# Shaping a minibinder against a RelE/ParE family toxin

A protein surface that mixes greasy and charged groups poses an awkward chemical problem: a partner must cover the nonpolar side chains without stripping water from nearby charges and leaving them unpaired. The target here, a type II toxin-antitoxin system RelE/ParE family toxin from Nesterenkonia, offered such a surface, with aromatic, aliphatic and acidic residues spread over helices and a neighboring strand.

Target sequence: MASKLHFTDLAIADLQRRWEYLDEVAGPEIADSDHFKIVDFCQTLLSTAESRSVRQDIAAGCRLAFYDKRIVVAYRVIRGHVEVVAVYSSRQDYESRLQAPARWSND

Starting 70-residue minibinder: MSKQQYFFLKINAKPAMREAKKEGKRTVSRETAEEIYEYLRDKQGVEVSRETFFKLFDKLLKENGFELVD

Co-folded model of the target and the binder:
Amino acid sequence: MASKLHFTDLAIADLQRRWEYLDEVAGPEIADSDHFKIVDFCQTLLSTAESRSVRQDIAAGCRLAFYDKRIVVAYRVIRGHVEVVAVYSSRQDYESRLQAPARWSND
Amino acid sequence: MSKQQYFFLKINAKPAMREAKKEGKRTVSRETAEEIYEYLRDKQGVEVSRETFFKLFDKLLKENGFELVD
């Protein structure tokens, strides 16, 4: 069972882009609510992280969690921590985007 | 604190300012700020010193017409 949740800078940038989009089309209250729901969902990964299959076809150690059929959270488990590396809409080509090496860099 | 991590600070500060405004106030307590700091550190993995957090949080509040109070 993982003990800590960490978001990479790129994952946070994904969340910020989504927030900005929702703020523009639906307003700040909806954007805030959506953001907190996604972060709460990511917290649930701490207890269930290793129950999902590793998607080695996408990247080494890559695991995918789907929130509400709308959100894809890409993460990995490192030394008992869950590290979220990307957050995409399920409508995006997330499998191709996740093959970018920068997503899986420690820097 | 990275630029991206500062986004998390900003978005977590918004509910506190909104609640204060609903009460007719433009103040946020130090106790509430402490709770926000702990949430960022413990639940979102933000690596920032308590001192740096409070400095940035105070500045953010002032920029929005709010004041940090004891």

All structures and binding outcomes below were predicted by computation, and none was measured.

In the starting model, the binder's first helix laid Q4, F7, F8, I11 and P15 against a target patch that included I12, L15, W19, H35 and F36. Binder K14 and R18 formed salt bridges with target D32, and binder S2 hydrogen-bonded to target D9. Mutations always refer to the binder, and each mutant was made from, and compared with, the best design so far.

## 1. I11V+R18Y+Q44N

The predicted binding verdict on I11V+R18Y+Q44N: much worsened. In the first helix, the shorter V11 kept target H35 but lost W19, while Y18 replaced the salt bridge to target D32 with a hydrogen bond. N44, in the second helix, only grazed the target, as glutamine had. Binder S2 and Q4 also let go of target D9. Any of these losses could have mattered, and the starting design was kept.

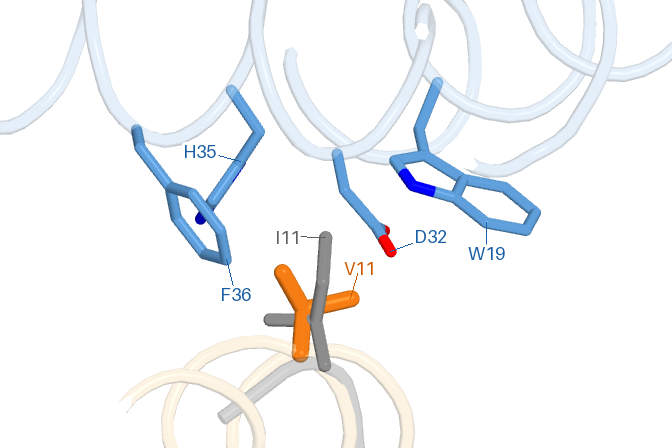
I11V is shown with the old side chain in gray, the new one in orange, and target W19, D32, H35 and F36 in blue. These views use one predicted model apiece and draw its polar contacts as dashes; the text goes by what most predictions agree on, which may be fewer bonds.

## 2. F8M

Swapped into the best design so far, F8M left predicted binding about the same. The first-helix phenylalanine had touched target F7, I12, L15 and H35; methionine reached only I12 and H35, and binder S2 lost its hydrogen bond to target D9. A flexible nonpolar chain apparently made an adequate substitute for the ring, but it was not carried forward.

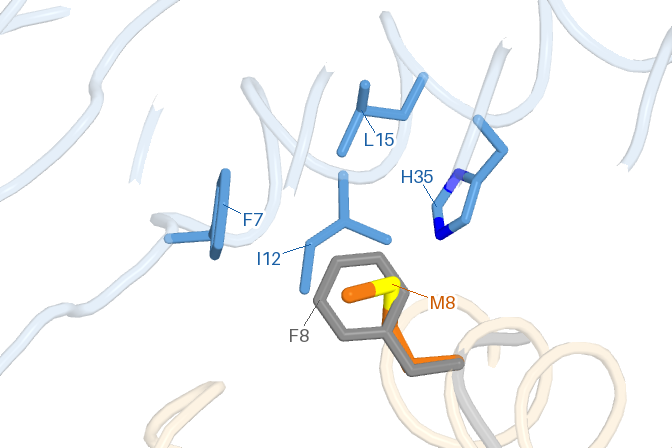
F8M is shown beside target F7, I12, L15 and H35.

## 3. F7V+K43M+Q44F

Per the model, binding after F7V+K43M+Q44F moved sharply downward. Binder F7 had rested against target Q16, W19 and H35, while in the second helix K43 made a backbone hydrogen bond with target Q43 and Q44 skimmed the surface. The mutant could not be placed reliably, so its contacts were unknown, and it was dropped. Replacing a broad ring with valine was one plausible cause.

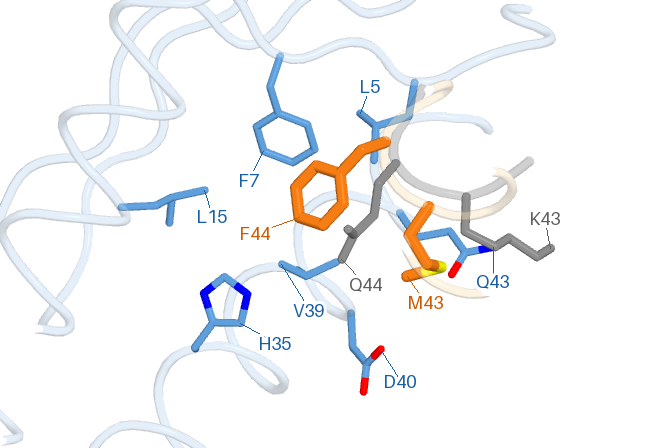
Q44F and K43M are shown near target L5, F7, H35, V39 and Q43.

## 4. Q4M

Q4M was scored, and the predicted verdict was a loss. Near the start of the first helix, methionine lay against target D9, I12 and A13, just as glutamine had, and binder F7 even gained target L15. The contacts did not explain the decline, though a polar amide may sit more comfortably beside an aspartate. Glutamine stayed.

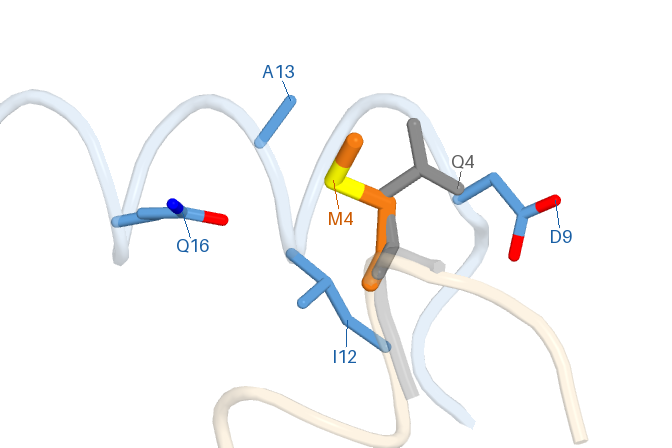
Q4M is shown with target D9, I12, A13 and Q16.

## 5. E38K

The computed binding verdict on E38K: improved. Neither side chain at this second-helix position made a lasting contact with the target, so the contacts offered no explanation. Exchanging a negative charge for a positive one may have suited the acidic site at a distance, or steadied the binder itself. This mutant became the best design so far.

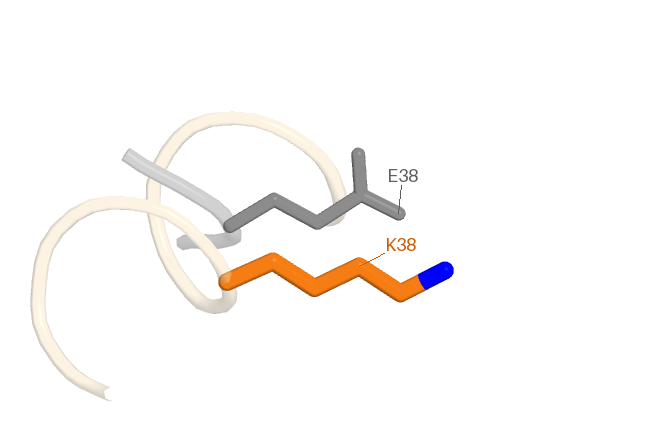
E38K is shown with no target residue close enough to be drawn.

## 6. P15A

Introduced into the best design so far, P15A was predicted to impair binding. Alanine still touched target F36, but contacts shifted elsewhere: binder N12 and Q44 gained target F36 and V39, while binder Q4, F7 and K14 lost packing against target A13, H35 and D32, respectively. Proline constrains the backbone, so its removal may have changed how the first helix sat. P15 was kept.

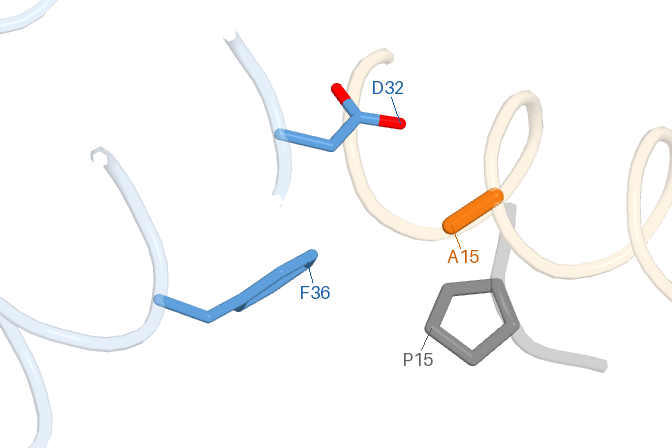
P15A is shown next to target D32 and F36.

## 7. Q44A

Modelled binding after Q44A fell far below that of the best design so far. Glutamine had only brushed target L5, H6, F7 and V39, and alanine still brushed all but V39. Farther away, binder N12 gained target F36, while binder Q4, F7 and K14 lost the same packing as with P15A. The local change seemed too small for the penalty, which may have reflected a shift of the whole binder. The mutation was set aside.

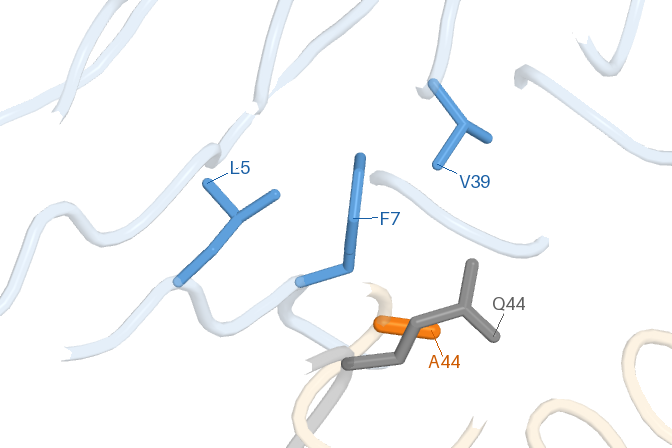
Q44A is shown near target L5, F7 and V39.

## 8. F7Y+I11L+K14E

Scoring F7Y+I11L+K14E returned a large predicted loss. Binder F7 and I11 had both covered target W19 and H35, and K14 had paired with target D32. No dependable arrangement emerged for the mutant, which was discarded. Glutamate could have repelled D32, but an added hydroxyl at position 7 or altered branching at position 11 could also have spoiled the fit.

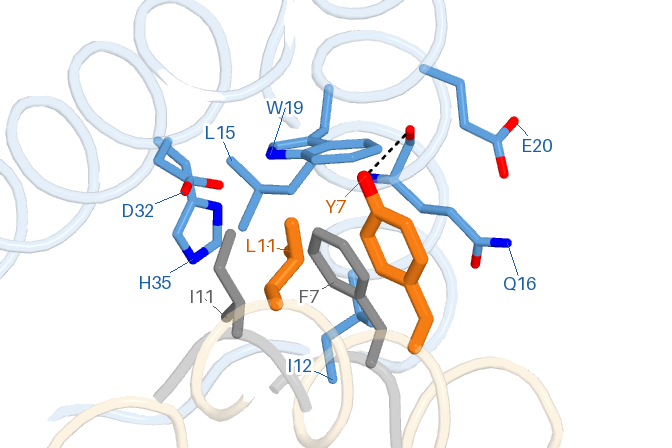
F7Y and I11L are shown among target L15, Q16, W19, D32 and H35.

## 9. I11V

The predicted verdict on I11V alone: binding much worsened. Isoleucine had reached target W19, H35 and F36, whereas valine, one carbon smaller, kept only H35 and F36. In this setting, the nonpolar contact with tryptophan appeared to be valuable. The best design so far still carried only E38K.

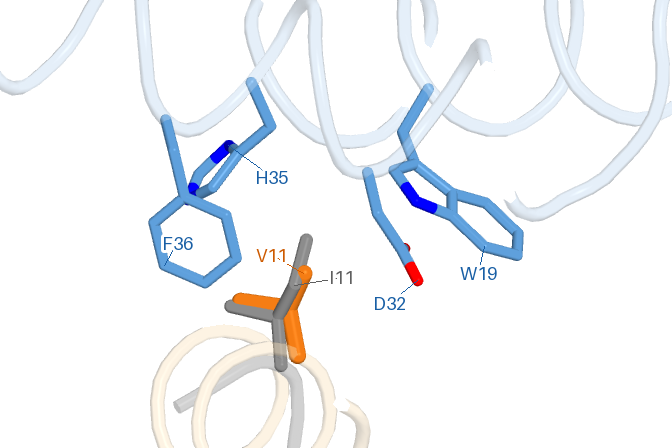
I11V is shown facing target W19, D32, H35 and F36.

## 10. S2R+I11V+Q44A

Swapped into the best design so far, S2R+I11V+Q44A boosted predicted binding. Serine in the N-terminal loop had offered only a hydrogen bond to target D9. Arginine lay against D9, formed salt bridges with target D9 and D107, and hydrogen-bonded to the backbone of target F7. V11 now held target W19 and H35 but not F36, and A44 remained marginal.

Elsewhere, binder Q4 gained a hydrogen bond to target Q16, and binder N12 and Y39 took over target F36 from P15. Binder K14 lost its hold on target D32.

I11V and Q44A had each been heavily penalized alone in this same background. It was reasonable to suspect that the long, cationic arginine compensated, although S2R was never tested by itself. All three mutations were carried forward.

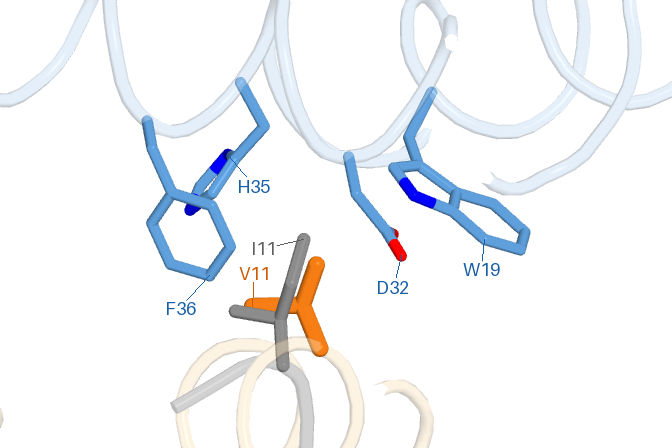
I11V is shown alongside target W19, D32, H35 and F36.

## 11. R2K+Q4M+F7L

Per the model, binding after R2K+Q4M+F7L dropped steeply, and no trustworthy complex was obtained. Lysine kept the charge but lacked the forked end of the arginine that had engaged target D9 and D107. Methionine lacked glutamine's amide for bonding to target Q16, and leucine offered less surface than the ring spanning target I12, L15, Q16, W19 and H35. These possible causes could not be separated, and none of the mutations was kept.

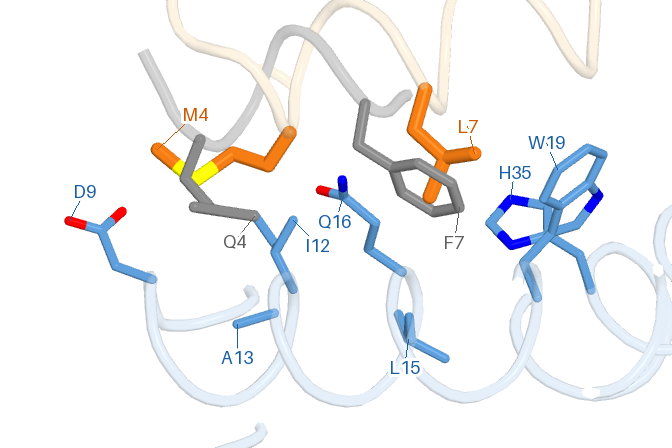
F7L and Q4M are shown with target D9, I12, Q16, W19 and H35.

## 12. Q5E+N12P+P15S

Q5E+N12P+P15S was scored, and the predicted verdict was a gain. Along the first helix, E5 kept target I12 and P12 kept target F36, while S15 retained proline's faint contact with target D32 but not F36. Binder V11 gained target D32 and F36, and binder Y39 gained target V39. Binder Q4 lost target A13 and Q16, and K43 loosened from target Q43.

Moving the proline about one turn earlier may have reseated the helix, though no single mutation could be credited. This became the best design so far.

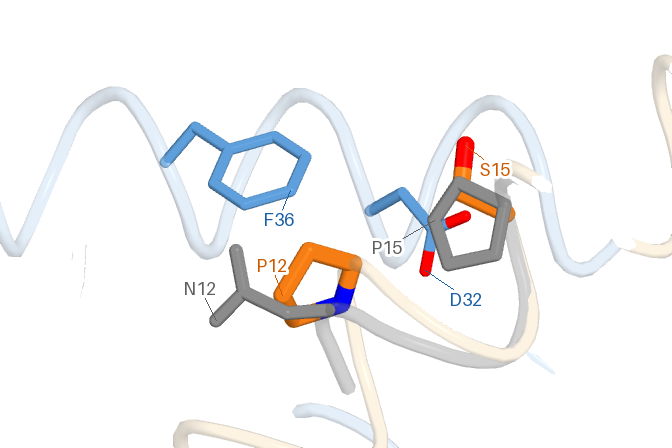
N12P and P15S are shown beside target D32 and F36.

## 13. R18H+K43L+A44Y

The computed binding verdict on R18H+K43L+A44Y: greatly worsened. R18 had touched target P28 and paired with target D32; the shorter, mostly neutral histidine hydrogen-bonded to target E29 instead. L43 settled against target Q43, and Y44 met target V39 and hydrogen-bonded to H35. The lost salt bridge may have outweighed these new contacts, or the bulky tyrosine may have strained the fit. The mutant was rejected.

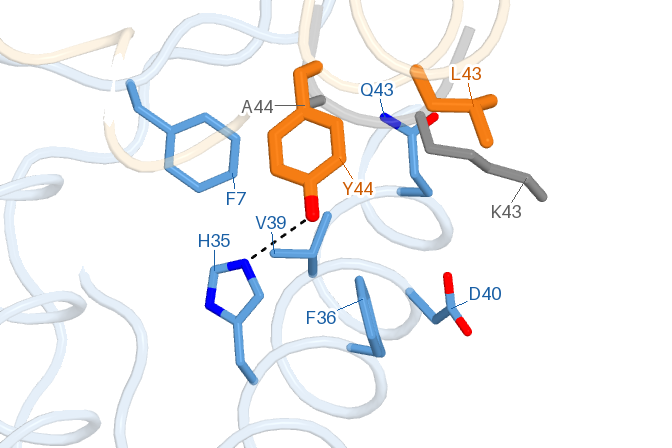
A44Y and K43L are shown near target H35, F36, V39, D40 and Q43.

## 14. R2S+E5Q+V11I

Placed in the best design so far, R2S+E5Q+V11I severely impaired predicted binding. These mutations all restored starting residues. I11 reached target W19 and gave up D32, while Q5 only grazed target I12. S2 lost the salt bridges to target D9 and D107 and the hydrogen bond to the target backbone. This again suggested a role for R2 without isolating it, and the reversions were not adopted.

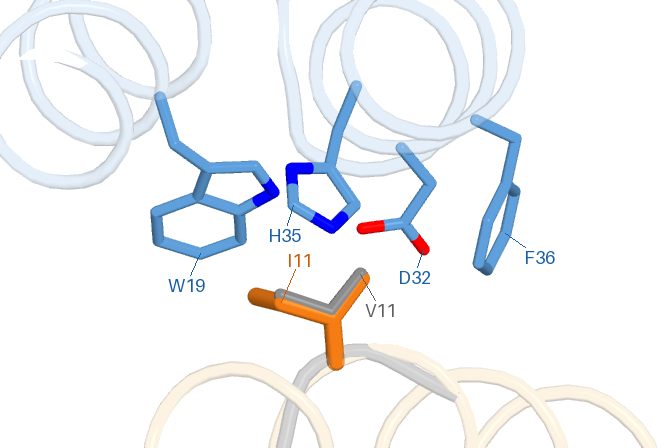
V11I is shown against target W19, D32, H35 and F36.

## 15. K22I

Modelled binding after K22I moved neither up nor down to any real degree. The first-helix lysine had formed a salt bridge with target E29, whereas isoleucine made no persistent contact. An ion pair at the rim may add little, because water serves both charges nearly as well. K22 remained.

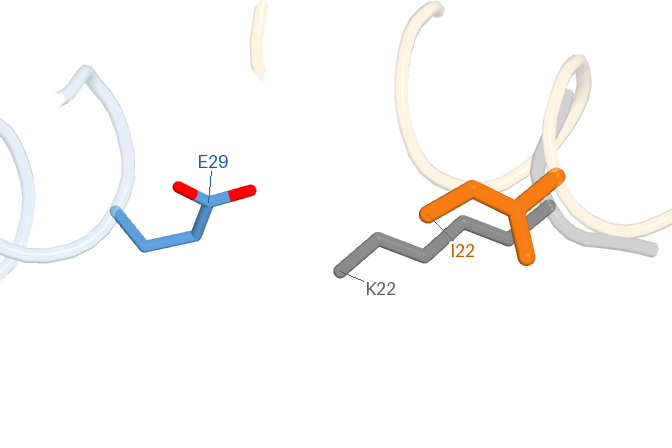
K22I is shown near target E29.

## 16. R2Q+F8Y+P12V

Scoring R2Q+F8Y+P12V gave a large predicted loss, with the binder's placement left uncertain. Glutamine removed the charge facing target D9 and D107, tyrosine added a hydroxyl where F8 had met target F7, I12, L15 and H35, and valine replaced the proline beside target F36. Each was a plausible liability, and the mutant was discarded.

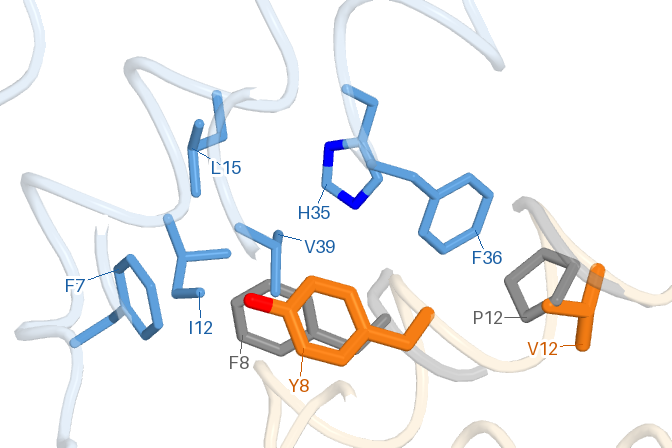
F8Y and P12V are shown among target F7, I12, L15, H35 and F36.

## What the target wants from a binder

The best design overall was mutant 12, which carried S2R+Q5E+I11V+N12P+P15S+E38K+Q44A. It was predicted to bind far better than the starting design, with a confidently modelled interface.

Final sequence: MRKQEYFFLKVPAKSAMREAKKEGKRTVSRETAEEIYKYLRDKAGVEVSRETFFKLFDKLLKENGFELVD

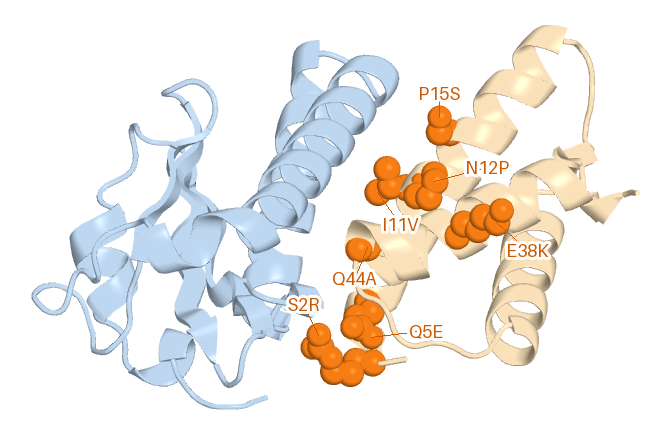
The final complex is shown with the target in pale blue, the binder in pale orange, and side chains that differ from the start as orange spheres.

The predictions favored a nonpolar face on the binder's first helix. Binder F7 and F8 together covered target F7, I12, L15, W19 and H35, while the compact V11 and P12 met target F36, supported by Y39 from the second helix. Methionine was tolerated at position 8. Every mutant that replaced binder F7 fared badly, though always with other mutations present.

Around that core, the predictions favored positive charge: arginine at binder position 2 for target D9 and D107, arginine at 18 for target D32, and lysine at 38 without a direct partner. The evidence for both arginines came from combined mutations, and the salt bridge from binder K22 appeared dispensable. Glutamine was preferred to methionine at position 4.

The models argued against giving up those arginines, and against mutants that added hydroxyls to the core phenylalanines or put bulky rings at position 44. They also disfavored shrinking I11 or Q44, or replacing P15 with alanine, in isolation. Changes at those positions succeeded only in combination, so the preferred side chain depended on the rest of the binder.